The starting design was a 67-residue, three-helix minibinder directed at a PH domain-containing protein from Hirschia.

Target: MPKADMELDRWLKGLTQIIGEVLWRDWDPMDINEDPTSIDVYDPLVPGILRLLLNDAEPSEVADHLWKLEEEDLKLSVSQADTVDAANMLVNETHIYMDEHPQPNTYK

Starting design: PRRLSKRERLRRFRRLFGGPDAYLEGYLAVIREVVRAQASGEEREEAERIIAEREAEVRREWRRRRQ

A model of the two together, with the target as the first chain:
């Protein structure tokens, strides 16, 4: 099988898709994921989380970010345990992806 | 609070975080950060040209999908 080089854009899109899926499937503070047409509702939040993950954020830093969105922006009462679980999923899923798909080097 | 209807919660969300354009601009900001972070030495001069080319490509693709 020839080795496929992933361009940075395609690689980032794979990560954004993973993050969006976890936010919708496992985080979902607005309780909307029973409606499959809502799968992209959280997409505006994805780049901020992507930035954290690409800068090696710890699960606790991701959880703090999600907690601020819940409490300060959305004004929701969410269990901190649920928030921590979602943050752990974000870190774990993206680490699996990055282990399987090395980040492309732009300067080649 | 969680007692708002799903439509009301979604409306509030979109007001706070924007729609698809907010995603696009955030995504492009990530591209800029990554390209610049990968640069070393002489590559720093090339970074802005690469960013511009990739932004243009991403924006063209975005426009096609929204039409």
């Amino acid at each position: 099988m020839p080795k496929a080089d992933m361009e940075l854009d395609r690689w980032l899109k794979g990560l954004t898709q993973i993050i969006g899926e976890v936010l919708w499937r496992d985080w979902d503070p607005m309780d909307i994921n029973e409606d499959p047409t809502s799968i992209d509702v959280y997409d505006p939040l994805v780049p901020g989380i992507l930035r954290l993950l690409l800068n090696d954020a710890e699960p606790s830093e991701v959880a703090d970010h999600l907690w601020k969105l819940e409490e300060e922006d959305l004004k929701l009462s969410v269990s901190q345990a649920d928030t921590v679980d979602a943050a752990n999923m974000l870190v774990n899923e993206t680490h699996i992806y990055m282990d399987e798909h090395p980040q492309p080097n732009t300067y080649k | 609070p969680r007692r708002l209807s799903k439509r009301e919660r979604l409306r509030r969300f979109r007001r706070l975080f924007g729609g698809p354009d907010a995603y696009l601009e955030g995504y492009l900001a990530v591209i800029r950060e990554v390209v610049r972070a990968q640069a070393s030495g002489e590559e720093r001069e090339e970074a802005e040209r690469i960013i511009a080319e990739r932004e243009a490509e991403v924006r063209r693709e975005w426009r096609r999908r929204r039409q």

The binder's first helix lay against target residues M30, V41, L45 and L74. Its second ran past target L12, P47 and L50, then joined the following loop and third helix in holding the target's tail, P104 to Y107. All structures and binding changes described here were predicted by computation, not observed in experiments.

## Mutant 1: E61→D

The predicted binding outlook for E61→D was neutral. In the binder's third helix, E61 formed a salt bridge with target K13 but also sat near the like-charged target D9. The shorter aspartate only grazed K13, so an attraction and a repulsion may have disappeared together. E61 was retained.

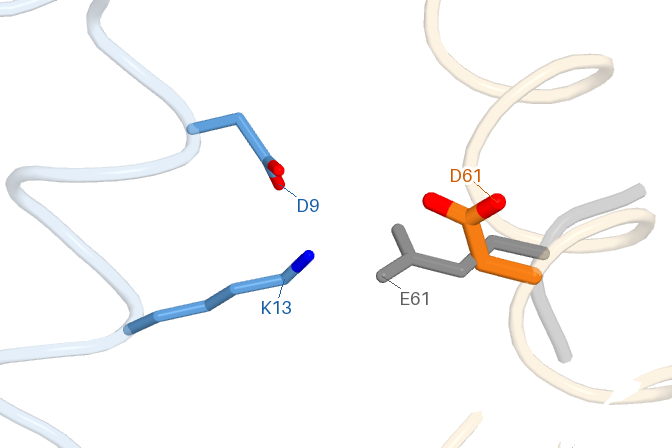
E61→D near target D9 and K13, with the old side chain gray, the new one orange and target residues blue. Each close-up shows one of several predicted models, with close polar atoms joined by dashes; the text goes by what most predictions agree on, which may be fewer bonds.

## Mutant 2: G26→F

For G26→F, the computed consequence was much weaker binding. The second-helix glycine had only brushed target P47. Phenylalanine leaned on that proline, but binder Y23 lost its contacts with target T16 and V46, and binder F17 left target L74. The ring probably wedged apart closely fitting surfaces, and it was dropped.

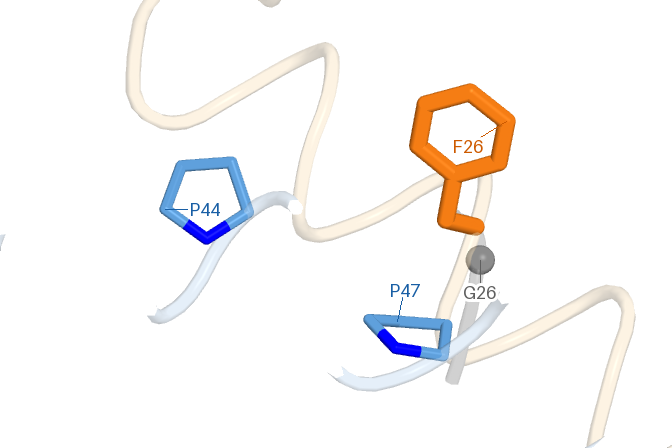
G26→F beside target P44 and P47.

## Mutant 3: L16→F

L16→F was expected to weaken binding. Both side chains rested against target D73 from the first helix, but with phenylalanine, binder Y23 lost its hydrogen bond to target T16 and binder Y27 left target K13. A rigid ring beside a carboxylate may have offered little while shifting the binder. Leucine stayed.

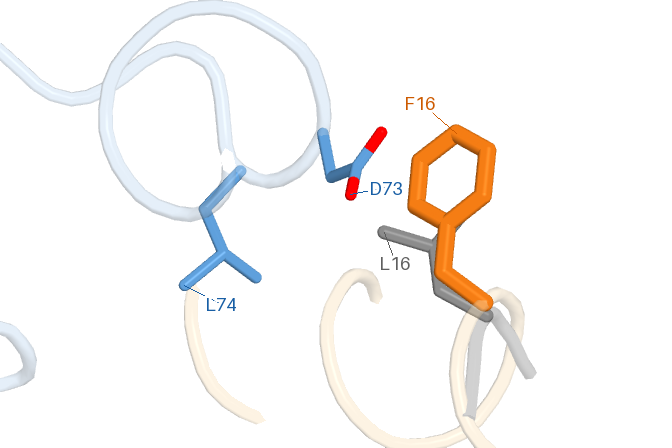
L16→F with target D73 and L74.

## Mutant 4: A39→G

Relative to the working design, A39→G left predicted affinity about level. Alanine, in the loop after the second helix, touched target Y107, which glycine scarcely reached. The methyl group apparently contributed little, but removing it brought no advantage, so alanine was kept.

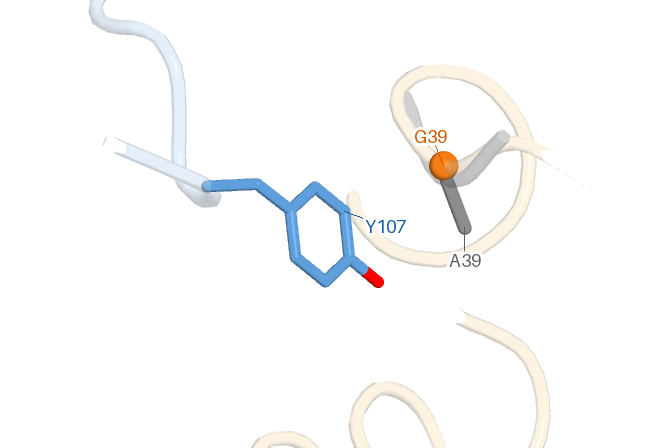
A39→G next to target Y107.

## Mutant 5: R2→E

The binding forecast for R2→E was essentially unchanged. Arginine, near the binder's N-terminus, had paired with target D31, whereas glutamate found no lasting partner. An exposed salt bridge on a flexible end is often worth little, which may explain the tolerance. The substitution was not adopted.

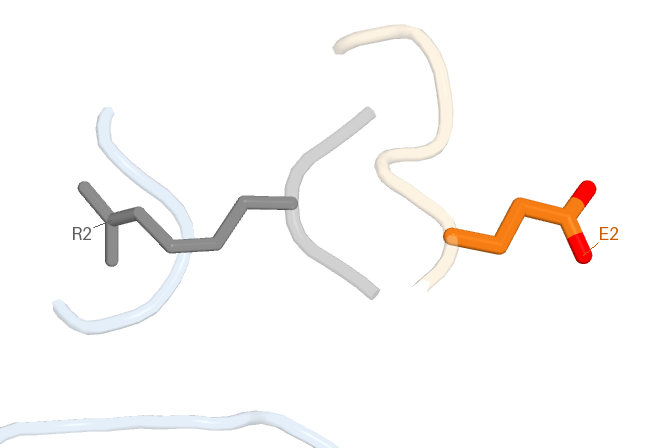
R2→E, with the old binder laid onto the new pose and no target residue close enough to draw.

## Mutant 6: A39→L

With A39→L, modelled binding worsened. Leucine still touched target Y107, but binder V35 lost its backbone hydrogen bond to that residue, and binder Q38 lost its bond to the backbone of target P104. The added bulk seemed to displace the target's tail, and leucine was set aside.

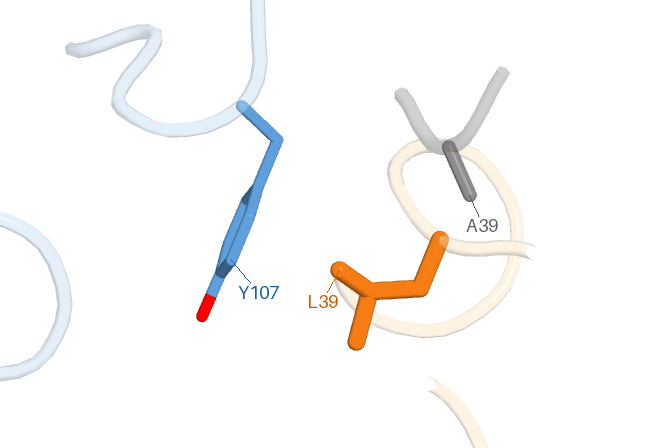
A39→L against target Y107.

## Mutant 7: R9→K

R9→K was predicted to leave binding much as it was. Arginine in the first helix both lay against target M30 and hydrogen-bonded to its backbone. Lysine gave up the packing but preserved the bond and the positive charge, which apparently sufficed. The working design kept R9.

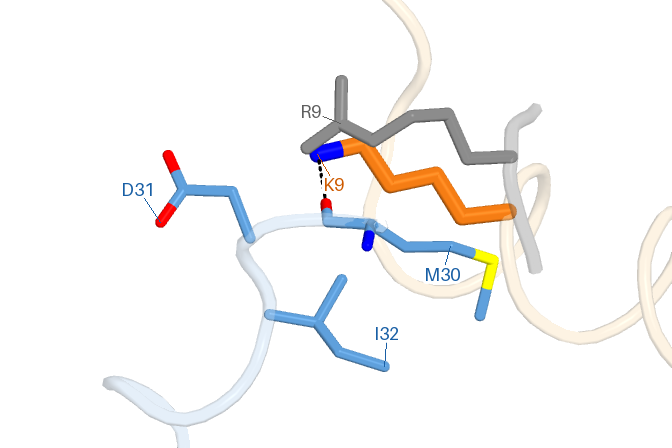
R9→K near target M30, D31 and I32.

## Mutant 8: A39→R

Compared with the working design, A39→R lowered computed affinity. Arginine maintained contact with target Y107 and added a hydrogen bond to target T106, yet the backbone bond from binder V35 to Y107 vanished again. As with leucine, crowding was the likely cause, and alanine remained.

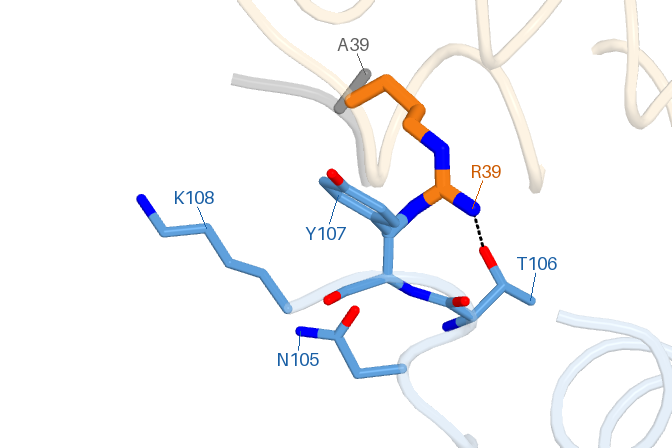
A39→R alongside target N105 to K108.

## Mutant 9: Y23→F

The predicted outlook for Y23→F was stronger binding. This second-helix tyrosine had nestled against target D43, V46 and P47 while hydrogen-bonding to target T16. Phenylalanine preserved the packing and made nonpolar contact with T16 instead. The hydroxyl's bond may not have repaid the cost of shedding water. This mutant became the working design.

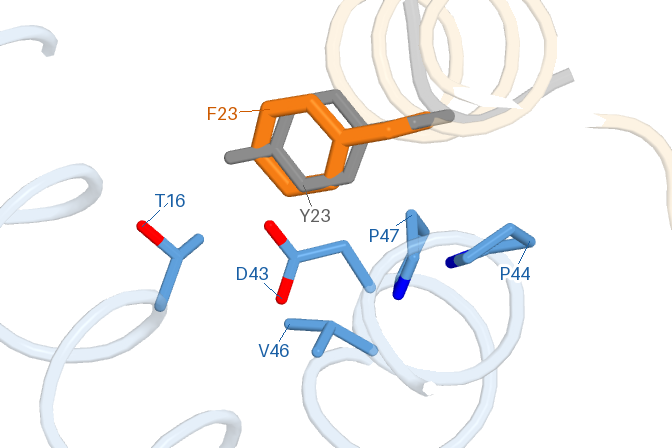
Y23→F among target T16, D43, V46 and P47.

## Mutant 10: V30→Q

For V30→Q, the model reported poorer binding. Valine in the second helix now sat against target P47 and L50. Glutamine traded P47 for target R51, while binder E33 lost its packing against that arginine. A longer, polar side chain probably suited this hydrophobic patch less well, and valine was retained.

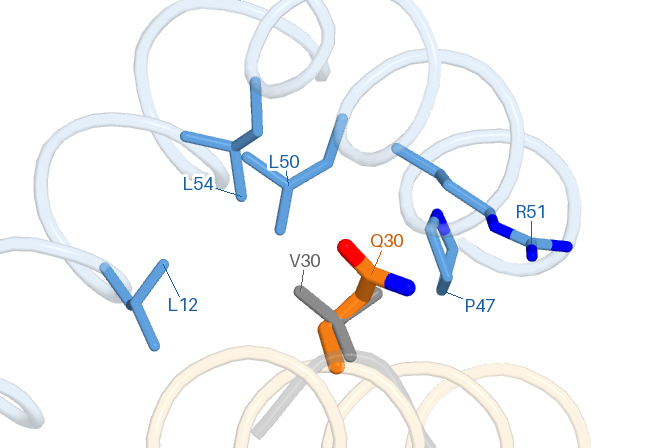
V30→Q near target P47, L50 and R51.

## Mutant 11: L10→I

L10→I was expected to improve binding. From the first helix, leucine had touched target V41, and isoleucine reached target I32 as well. Binder F13 also gained contact with target L74, and binder A22 with target P44. Branching closer to the backbone seemed to seat the helix more snugly. I10 joined F23 in the working design.

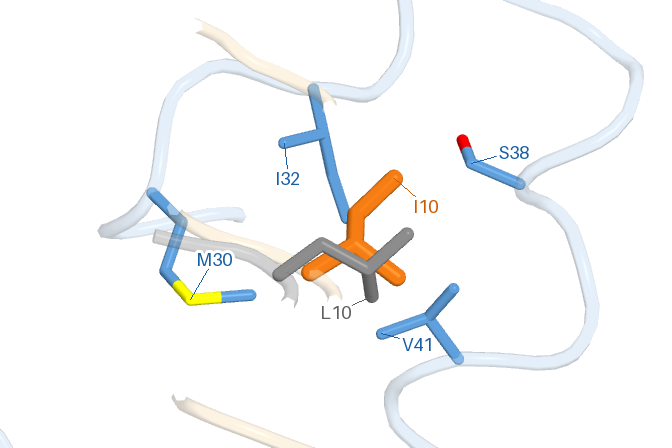
L10→I beside target I32 and V41.

## Mutant 12: F23→K

Against the updated working design, F23→K reduced predicted affinity. Lysine formed a salt bridge with target D43 but abandoned the ring's contacts with target T16, V46 and P47. Together with the tyrosine comparison, this suggested that nonpolar coverage mattered more here than polar pairing. F23 stayed.

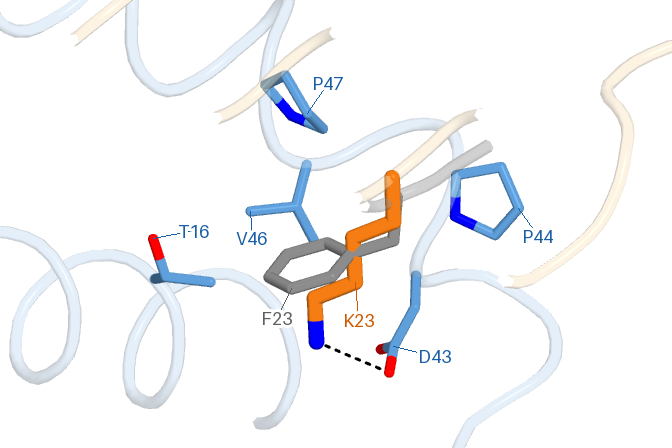
F23→K among target T16, D43, V46 and P47.

## Mutant 13: Q38→F

The computed binding outlook for Q38→F was unfavorable. At the end of the second helix, glutamine had hydrogen-bonded to target T106 and the backbone of target P104. Phenylalanine could only rest against target N105 and T106, and binder V35 also lost its hold on the tail. That stretch appeared to need a hydrogen-bonding partner, so Q38 was kept.

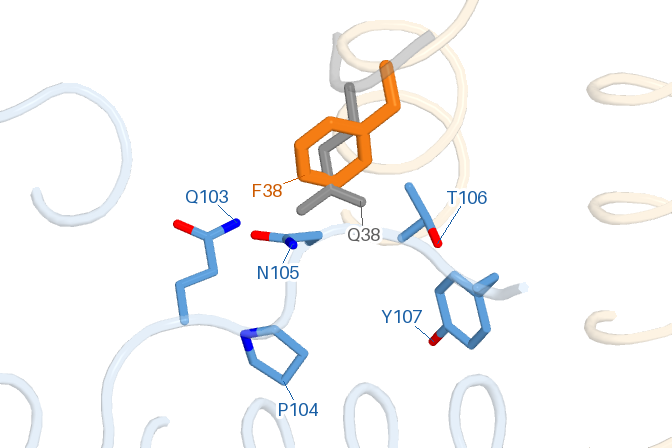
Q38→F along target Q103 to Y107.

## Mutant 14: E43→Q

With E43→Q, modelled binding held steady. Glutamate and glutamine both lay against target Y107 from the third helix, suggesting that this contact depended on shape more than charge. The substitution was not carried forward.

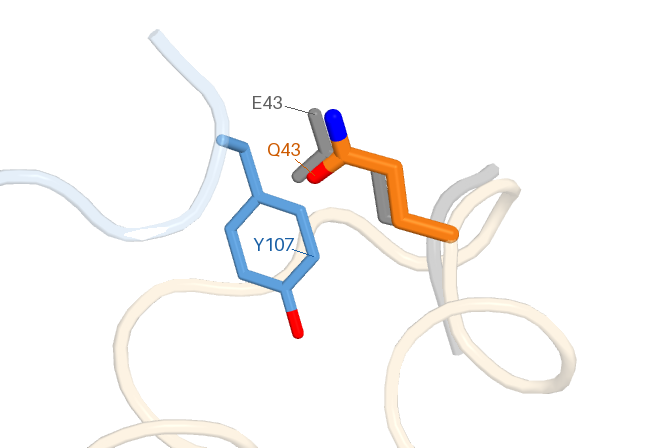
E43→Q next to target Y107.

## Mutant 15: E33→D

E33→D was expected to make little difference to binding. In the second helix, glutamate had both lain along target R51 and formed a salt bridge with it. Aspartate kept only the bridge, which was plausibly the useful part. E33 remained.

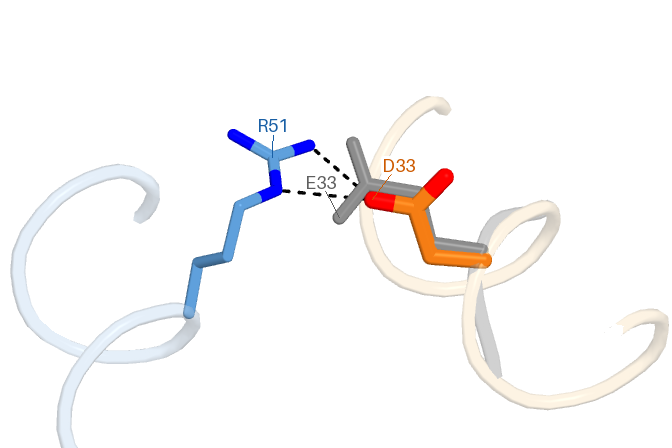
E33→D facing target R51.

## Mutant 16: V58→N

V58→N kept predicted affinity near that of the working design. The third-helix valine had hardly reached target D9, while asparagine hydrogen-bonded to both D9 and target K13. Such bonds may merely replace ones to water. Valine was left in place.

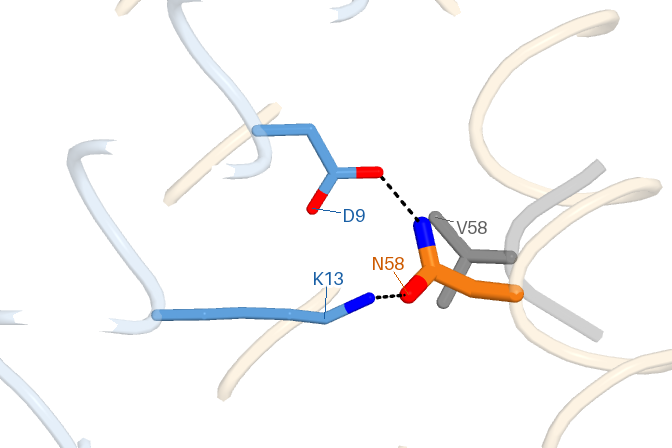
V58→N near target D9 and K13.

## Mutant 17: R3→D

The binding forecast for R3→D showed no clear change. Neither residue made a persistent target contact from the binder's N-terminal loop. Binder F13 lost contact with target M30 and P44, without apparent cost. The substitution was not kept.

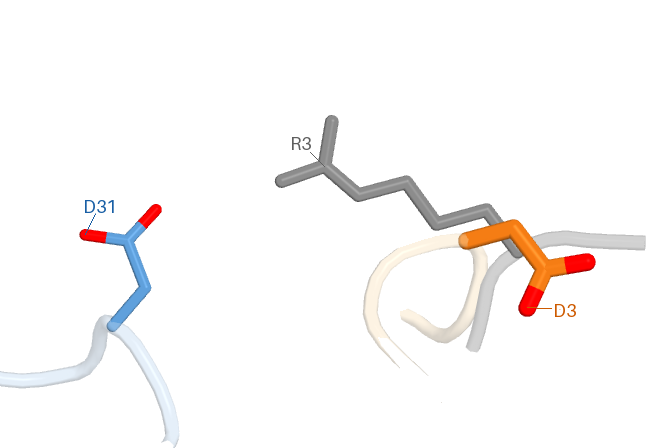
R3→D in the vicinity of target D31.

## Mutant 18: Y27→H

For Y27→H, computed binding stayed about the same. Tyrosine in the second helix had hydrogen-bonded to target D9 and touched target L12 and T16, whereas histidine retained only L12. The contacts did not explain why these losses were tolerated. Y27 stayed.

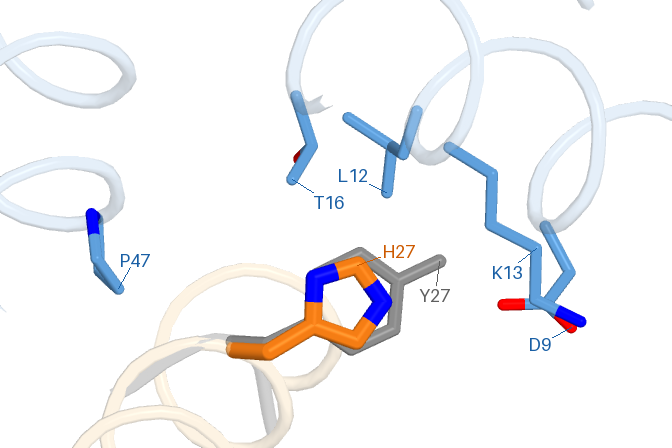
Y27→H with target D9, L12 and T16.

## Mutant 19: A39→M

A39→M was predicted to weaken binding. Methionine touched target Y107 as alanine had, and binder Q38 gained a bond to the Y107 backbone, but binder V35 lost its own. Every enlargement tried at position 39 broke that V35 bond, while glycine spared it, pointing to limited room. Alanine was retained.

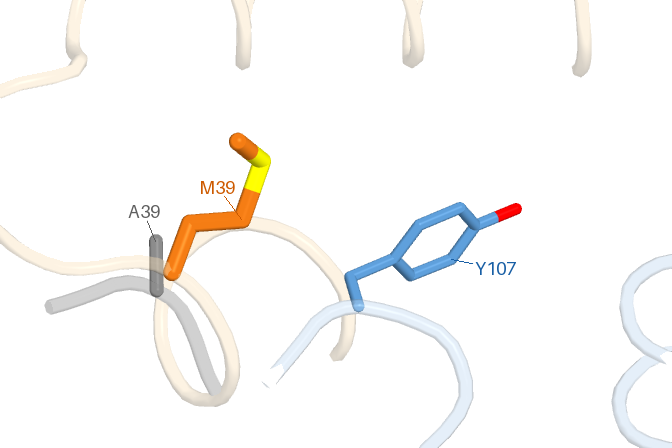
A39→M against target Y107.

## The final design

The best design overall carried L10→I + Y23→F. It was predicted to bind far better than the starting design, with a confidently modelled interface.

Final design: PRRLSKRERIRRFRRLFGGPDAFLEGYLAVIREVVRAQASGEEREEAERIIAEREAEVRREWRRRRQ

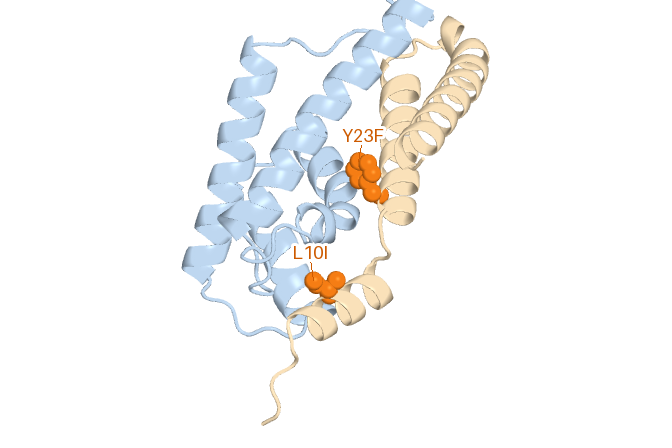
The final complex, with the target pale blue, the binder pale orange and the side chains that differ from the start as orange spheres.

## What the target wanted

The predictions favored a close nonpolar fit: isoleucine at binder position 10 against target I32 and V41, phenylalanine at 23 against target T16, V46 and P47, and valine at 30 against target P47 and L50. Binder F13 and F17 also made broad contact around target L45 and L74, though neither was varied. At the target's tail, the predictions favored a hydrogen-bonding glutamine at binder position 38 and a small residue at 39, leaving the backbone bond between binder V35 and target Y107 intact.

The substitutions to avoid, by these predictions, were bulk at binder position 39 and especially 26, phenylalanine at 16 or 38, lysine at 23 and glutamine at 30. Changes among the charged and polar contacts at the edges were generally tolerated, but offered no computed gain.